The binder covered a surface of strands and adjoining loops on a DUF2147 domain-containing protein from Alphaproteobacteria, where hydrophobic side chains lay among charged ones. The starting design was a 75-residue minibinder with three helices and an N-terminal loop. No experiments informed this work: structures and binding effects alike were computational predictions.

Target: MASILPLILAMAAADTAGQAHAGLTPFGRWQTPDRGGIVELYACGAALCGKIVGGANPVERDTKNKNPDLRNRLLMGLVFMTGFRGGPRAWSGGKIYRPADGGTYSGTIRLVGENRLTLTGCIVWPLCRTQNWQRIIPPRQ

Starting binder: PSSFFFFGSRGSAEERRQVIAFLRRVLRESDSPFLREAAARALERKDEEDFHDAAVELIKEGMEREEEERRRRQQ

Predicted structure:
Amino acid sequence: MASILPLILAMAAADTAGQAHAGLTPFGRWQTPDRGGIVELYACGAALCGKIVGGANPVERDTKNKNPDLRNRLLMGLVFMTGFRGGPRAWSGGKIYRPADGGTYSGTIRLVGENRLTLTGCIVWPLCRTQNWQRIIPPRQ
Amino acid sequence: PSSFFFFGSRGSAEERRQVIAFLRRVLRESDSPFLREAAARALERKDEEDFHDAAVELIKEGMEREEEERRRRQQ
């Protein structure tokens, strides 16, 4: 045996190559910039929907709703985002109900990586607001 | 105010400029006296911290009044 095989371990620096395609989904729980606000995004038929699953006041009711029959409903569990379509990174055509004023806004969601998204709500362009949401990652174990 | 989902963050300087330009265009060009009034009232507040939220609410009110008037004219 006269050959010395050089054991050159190539340093694998390609540790992020597949993440942009495999890991991007809007589904799951998201921390909003509102105090204690947590929203769950989920599939509702072919669309993306969102419901309130956390907040600083869990017994808060929908008192600003324009329909008096709905004013006593809890905000906790309310489906307030509907009709978002497209994906995987950008979802548009959605409607957002805003409990603070009882209004409905047009909505767009854009993923900004695995753990961030932007939500944009408009009454009419350019009267829009954008929030940054952070994914809530359950602890391992 | 509500602790659930609301637009409480400040807009960027670019967003602010776009909103001011939009309101000035409405004031100059809209056929709706309701929208022109809303735009004027919003522009009076352009230097306030809640300007963007105020503009949204005032324009929403103007749009609702215009829609009410349109329905009245059609019936």

Each variant carried substitutions in the binder and was compared with the parent, the best design up to that point.

The first variant changed serine 3 to asparagine and aspartate 53 to tryptophan. Ser3, in the loop, had grazed target Asp34, while Asp53, in helix 3, had formed a salt bridge with target Arg129. It scored below the parent. Both new side chains found partners, the tryptophan lying against target Arg98, Tyr105 and Arg129, but this apparently did not repay the lost charge pair.

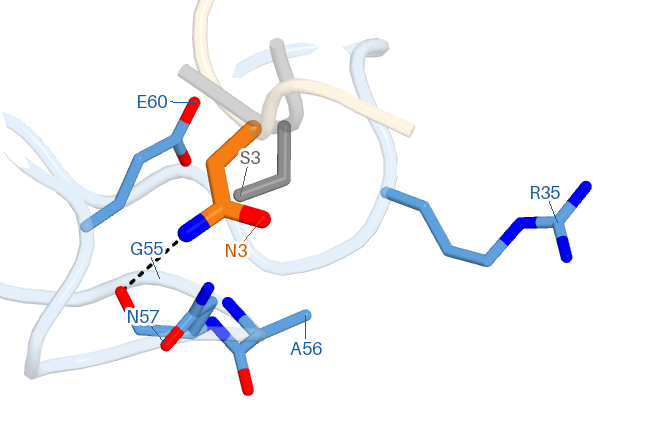
Serine 3 to asparagine near target Ala56 and Asn57, with the old side chain gray, the new one orange and target residues blue. Each close-up shows one of several predicted models, with close polar atoms joined by dashes; the text goes by what most predictions agree on, which may be fewer bonds.

Next came serine 9 to glutamine and valine 56 to tryptophan. Ser9 had made a backbone hydrogen bond to target Arg129, and Val56, in helix 3, had touched target Ile123. The variant was predicted to bind more tightly and became the parent. Gln9 only brushed the target, whereas Trp56 spread across its Tyr105, Ile123, Leu127, Cys128 and Arg129. The broad ring probably filled space that valine could not, although neither substitution was tested alone.

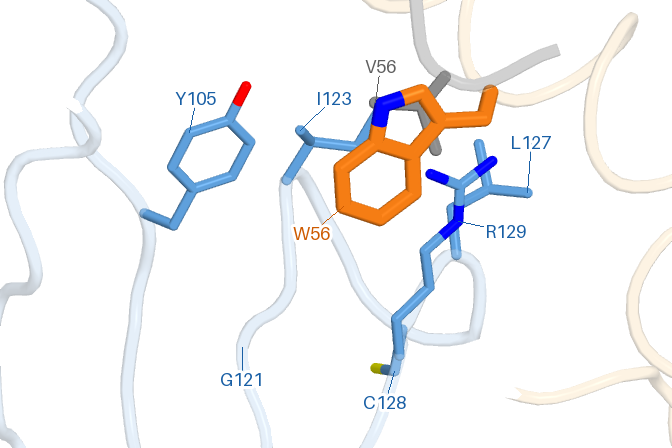
Valine 56 to tryptophan among target Tyr105, Ile123, Leu127 and Arg129.

In the loop, phenylalanine 4 to glycine was paired with phenylalanine 7 to serine. Phe4 had rested on target Ile52, Gly55 and Leu75, and Phe7 on target Arg129 and Gln131. This variant scored above the parent and replaced it. Neither new residue held a steady contact, but the binder shifted and its His52 reached target Leu127. The contacts did not readily explain the gain.

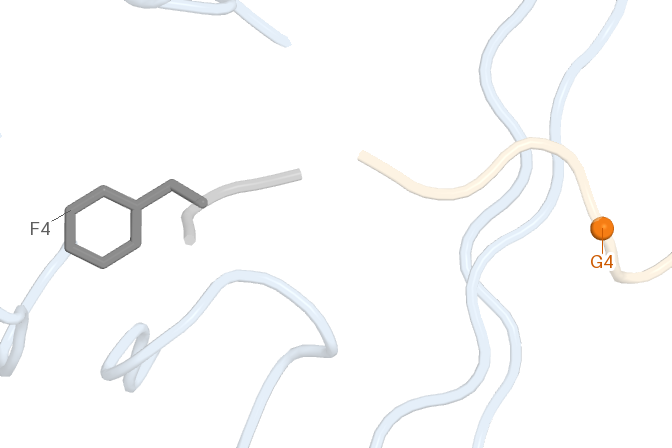
Phenylalanine 4 to glycine, with the old binder overlaid on the new pose.

Aspartate 53 to lysine and lysine 60 to methionine followed, both in helix 3. Asp53 had paired with target Arg129; Lys60 had paired with target Asp101 and leaned on its Tyr105 and Ile123. A weaker binder was expected. Met60 kept the nonpolar contacts, but both salt bridges vanished, as did one from binder Glu57 to Arg129. Losing these charge pairs was the likely cost.

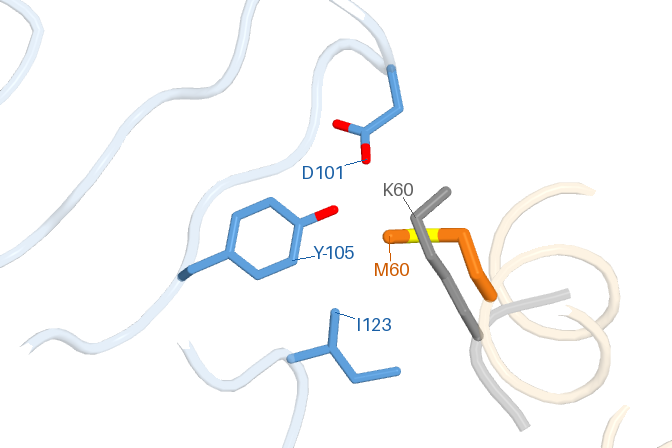
Lysine 60 to methionine beside target Asp101, Tyr105 and Ile123.

Glutamate 15 to glutamine, in helix 1, came with alanine 55 to leucine, in helix 3. Glu15 had no steady target contact, and Ala55 had just reached target Leu127. The variant scored far below the parent, and no reliable pose emerged. Leucine may have crowded the helix against its surroundings.

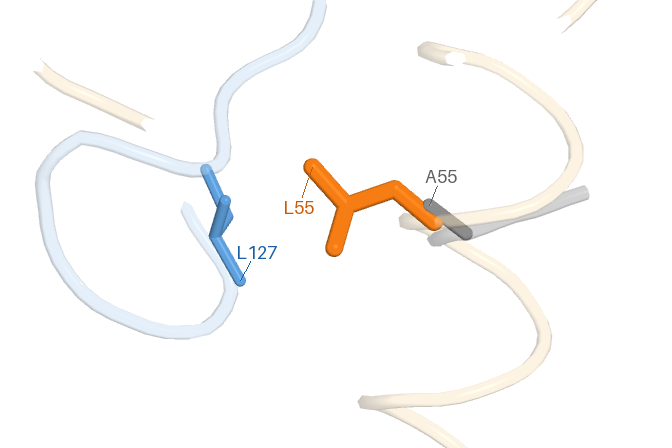
Alanine 55 to leucine near target Leu127.

Another variant combined phenylalanine 5 to tyrosine with phenylalanine 22 to aspartate. Phe5 had touched target Asn132, while Phe22, in helix 1, had covered target Val124, Pro126 and Leu127. Predicted binding was much weaker, and the binder could not be placed with confidence. A carboxylate would plausibly suit that hydrophobic patch poorly.

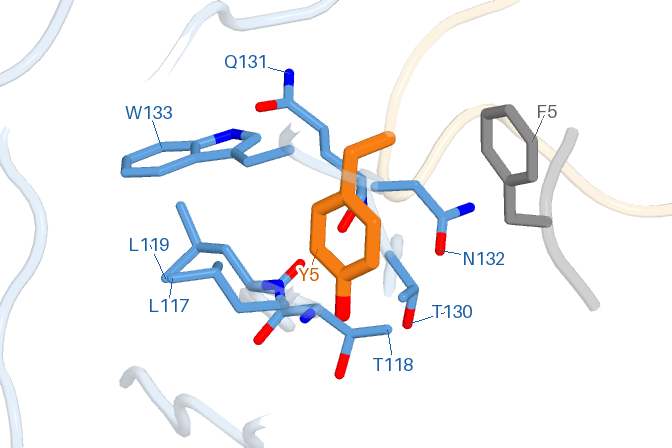
Phenylalanine 5 to tyrosine near target Gln131 and Asn132, with the variant overlaid on the parent's pose.

Glutamine 18 to methionine was tried with tryptophan 56 to aspartate. Gln18, in helix 1, had lain against target Trp125 and Pro126, and Trp56 against target Tyr105, Cys122, Ile123 and Leu127 through Arg129. The result was expected to be a far weaker binder. The pose moved and Met18 made only glancing contact. Asp56 paired with Arg129 and touched Ile123, but this seemed a poor exchange for the ring's broad coverage.

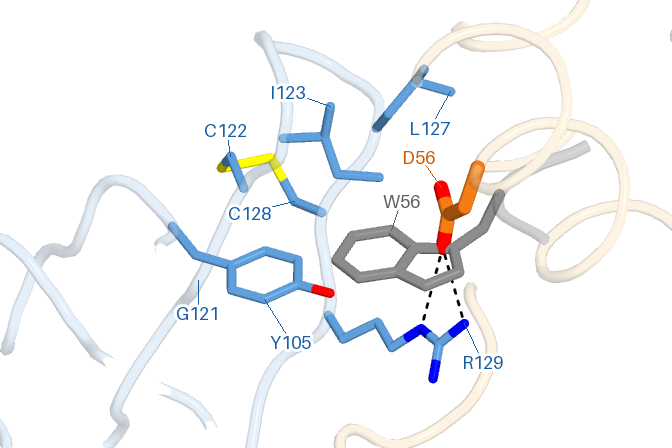
Tryptophan 56 to aspartate among target Tyr105, Ile123 and Arg129.

Further along helix 3, the substitutions were lysine 60 to arginine and glutamate 64 to leucine. Lys60 had contacted target Asp101, Tyr105 and Ile123, and Glu64 had skimmed target Lys66. The variant scored below the parent. In a shifted pose, Arg60 retained the salt bridge but left Ile123, and Leu64 offered Lys66 no opposite charge. Either could have mattered.

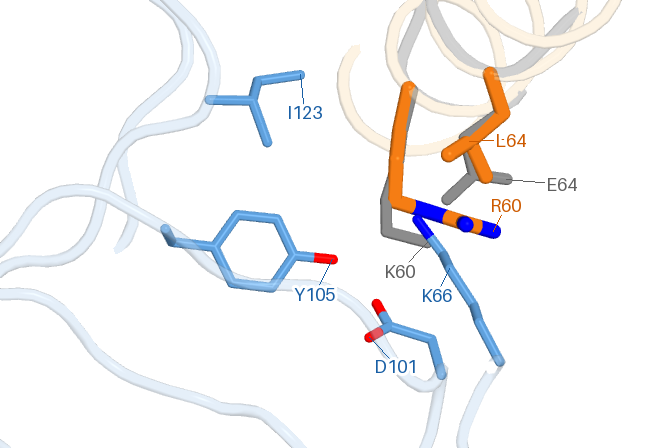
Lysine 60 to arginine and glutamate 64 to leucine near target Lys66, Asp101, Tyr105 and Ile123, with the old binder overlaid on the new pose.

Tryptophan 56 to valine accompanied methionine 63 to tryptophan. Trp56 had occupied its broad patch, while Met63, in the same helix, had grazed target Ile123 and Val124. The pair was predicted to bind much more weakly. The binder moved, leaving Val56 touching only target Leu127 and Trp63 on Ile123. A large ring farther along the helix apparently could not replace the one at 56.

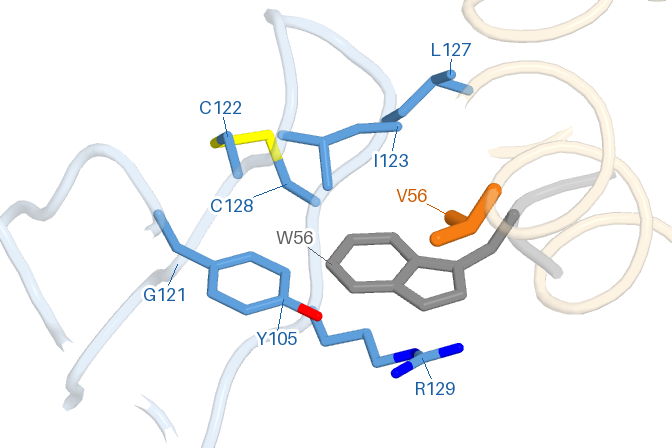
Tryptophan 56 to valine beside target Tyr105, Ile123 and Leu127.

Phenylalanine 5 to serine was then combined with tryptophan 56 to aspartate. Phe5 had met target Asn132, and Trp56 the patch around target Ile123. The variant scored far below the parent and yielded no trustworthy pose, consistent with the earlier aspartate at 56.

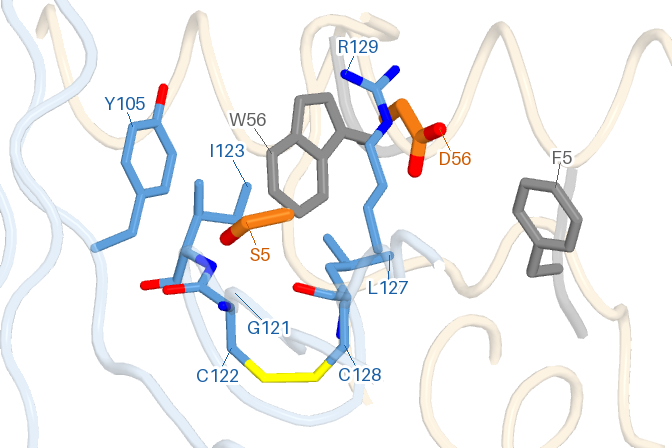
Tryptophan 56 to aspartate, made with phenylalanine 5 to serine, near target Tyr105, Ile123 and Arg129, overlaid on the parent's pose.

Alanine 55 to valine and glutamate 57 to tyrosine altered a residue that had brushed target Leu127 and one that had formed a salt bridge with target Arg129. Weaker binding was predicted. Val55 settled against Leu127 as the pose shifted, but Tyr57 found no steady partner. The lost charge pair, the added bulk at 55, or both may have been responsible.

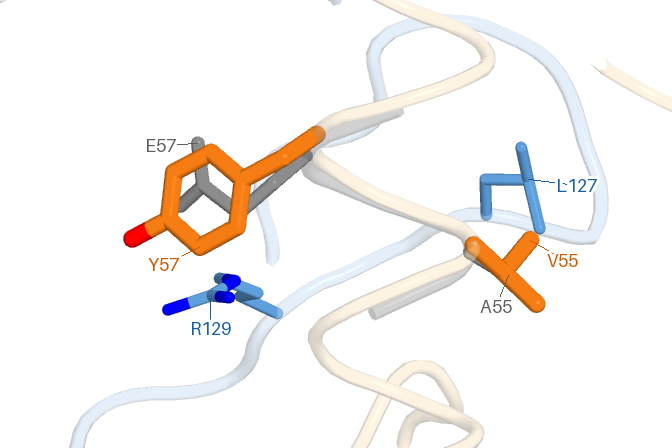
Alanine 55 to valine and glutamate 57 to tyrosine near target Leu127 and Arg129.

Aspartate 53 to glutamate came with tryptophan 56 to valine. Both original residues had engaged target Arg129, the tryptophan also covering the neighboring hydrophobic surface. This variant scored below the parent. Glu53 made no steady contact despite keeping the charge, suggesting that length mattered, and Val56 reached only target Leu127 and Arg129.

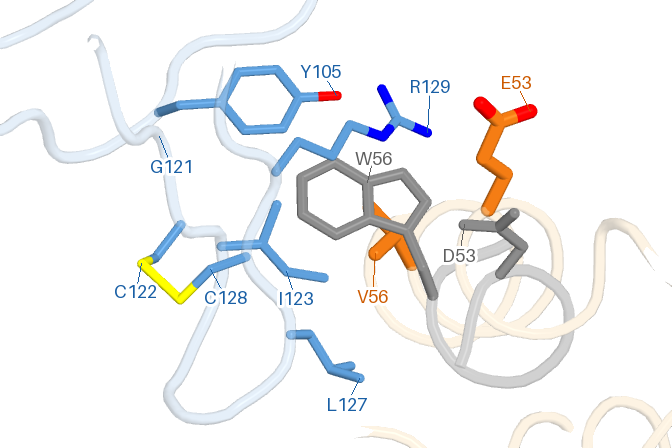
Tryptophan 56 to valine and aspartate 53 to glutamate near target Tyr105, Leu127 and Arg129.

Valine 19 to isoleucine was paired with lysine 60 to valine. Val19, in helix 1, had touched target Leu127, and Lys60 target Asp101, Tyr105 and Ile123. The variant was expected to be a weaker binder. Ile19 kept its contact in a shifted pose, but Val60 held only Ile123, presumably lacking the reach and charge for the rest.

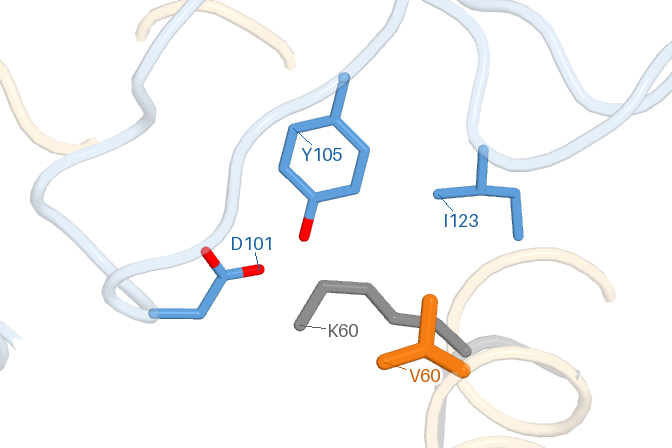
Lysine 60 to valine beside target Asp101, Tyr105 and Ile123.

Back in the loop came phenylalanine 5 to leucine and phenylalanine 6 to leucine. Phe5 had touched target Asn132, and Phe6 had no steady partner. Tighter binding was predicted, and the variant became the parent. The pose shifted, placing Leu5 on target Phe80 and Arg98, and Leu6 on target Ile96, Tyr105, Gly121 and Arg129. Backbone hydrogen bonds linked the pair to target Arg98, Arg129 and Gln131. The smaller hydrophobic side chains probably let the loop settle against the strands.

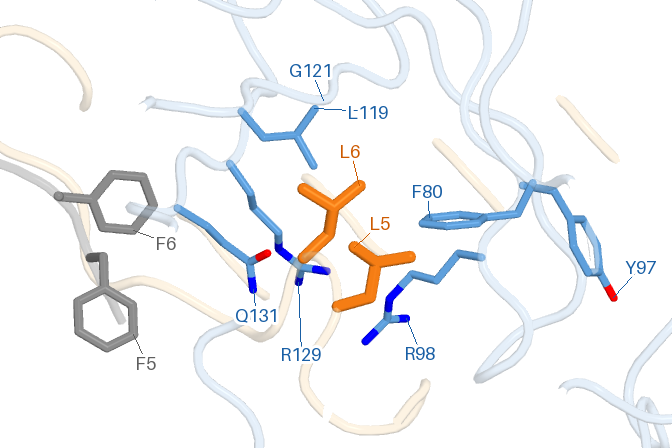
Phenylalanine 5 to leucine and phenylalanine 6 to leucine near target Phe80, Arg98 and Gln131, with the old binder overlaid on the new pose.

Glycine 8 to proline, in the loop, was joined by arginine 45 to glutamate, in helix 2. Gly8 had grazed target Arg129, and Arg45 had no steady target contact. The variant scored about level with the parent, which was retained. Pro8 rested on Arg129 and Glu45 stayed unengaged, so both seemed to be tolerated.

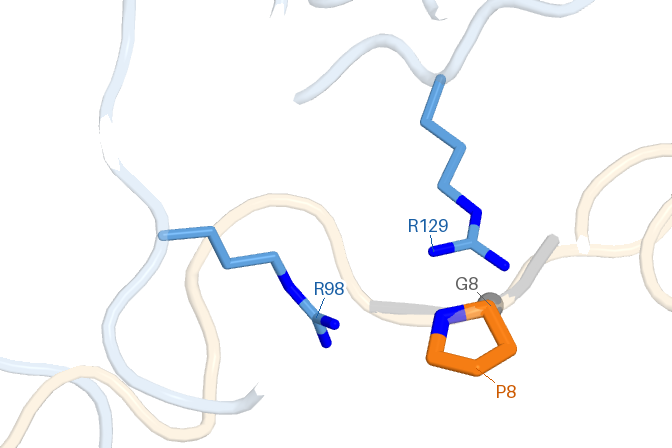
Glycine 8 to proline near target Arg98 and Arg129.

Histidine 52 to phenylalanine and glutamate 67 to aspartate both lay in helix 3. His52 had hydrogen-bonded to the backbone of target Cys128, while Glu67 had no steady partner. The pair was predicted to bind more weakly. Phe52 lay against target Leu127 and Cys128, but its ring could not supply the hydrogen bond, a likely reason for the decline.

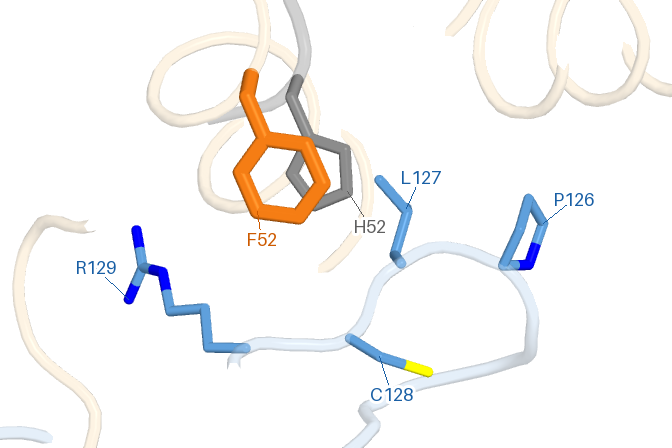
Histidine 52 to phenylalanine beside target Leu127 and Cys128.

Leucine 6 to alanine was combined with phenylalanine 22 to histidine. Leu6 had sat among target Ile96, Tyr105, Gly121 and Arg129, and Phe22 on target Val124, Pro126 and Leu127. A much weaker binder was expected. The pose moved, Ala6 lost steady contact and the more polar His22 kept only Pro126, apparently loosening separate hydrophobic anchors at once.

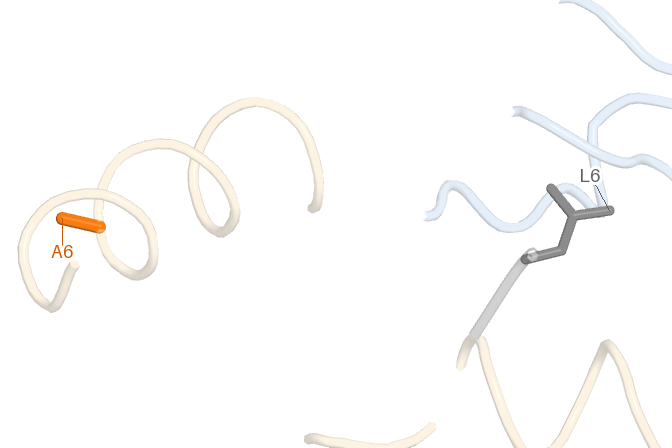
Leucine 6 to alanine, with the old binder overlaid on the new pose.

Leucine 6 to alanine was also paired with glutamate 67 to arginine. Leu6 had been lodged against the target's strands, whereas Glu67 had no steady contact. The variant scored below the parent. Again the pose shifted, and Ala6 and binder Pro1 came away from the target. Since Arg67 also made no steady contact, shortening the leucine was the likelier cause.

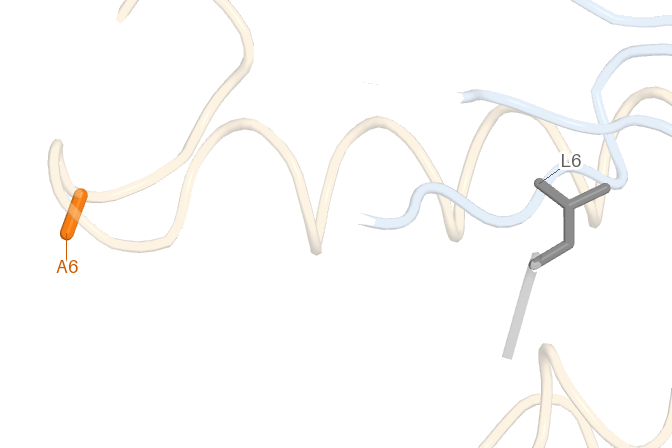
Leucine 6 to alanine in the variant carrying Arg67, with the old binder overlaid on the new pose.

Leucine 5 to phenylalanine came with alanine 55 to phenylalanine. Leu5 had engaged target Phe80 and Arg98, and Ala55 had skimmed target Leu127. The variant was predicted to bind far more weakly. Phe5 kept Phe80 but lost Arg98 and the backbone hydrogen bond to it, while Phe55 met Leu127. Either ring may have been too bulky.

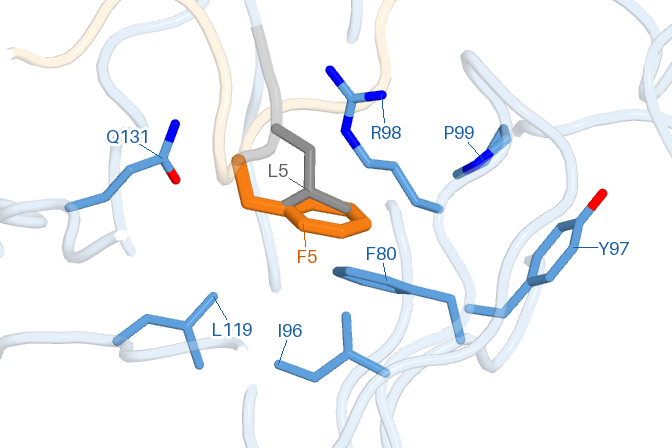
Leucine 5 to phenylalanine among target Phe80, Ile96 and Arg98.

The best design was therefore the parent carrying Gly4, Leu5, Leu6, Ser7, Gln9 and Trp56. It scored far above the starting design, and its interface was predicted with confidence.

Final binder: PSSGLLSGQRGSAEERRQVIAFLRRVLRESDSPFLREAAARALERKDEEDFHDAAWELIKEGMEREEEERRRRQQ

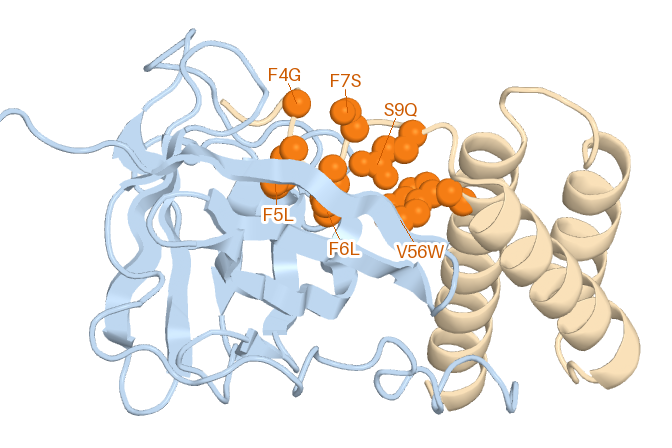
The final complex, with the target pale blue, the binder pale orange and side chains that differ from the start as orange spheres.

Overall, the predictions favored a large aromatic at binder position 56, spanning target Tyr105, Ile123 and Leu127, and leucines at 5 and 6, seating the loop on the strands. They favored phenylalanine at 22 over the target's Val124, Pro126 and Leu127. Around these anchors, the preferred polar residues were Asp53 and Glu57 for target Arg129, Lys60 for target Asp101, and His52 for the backbone of target Cys128. Because substitutions came in pairs, each preference remained an inference. The changes to avoid, by these predictions, were small or charged residues at 56, polar ones at 22, alanine at 6, anything larger than alanine at 55, and trading salt bridges or hydrogen bonds for nonpolar contact alone.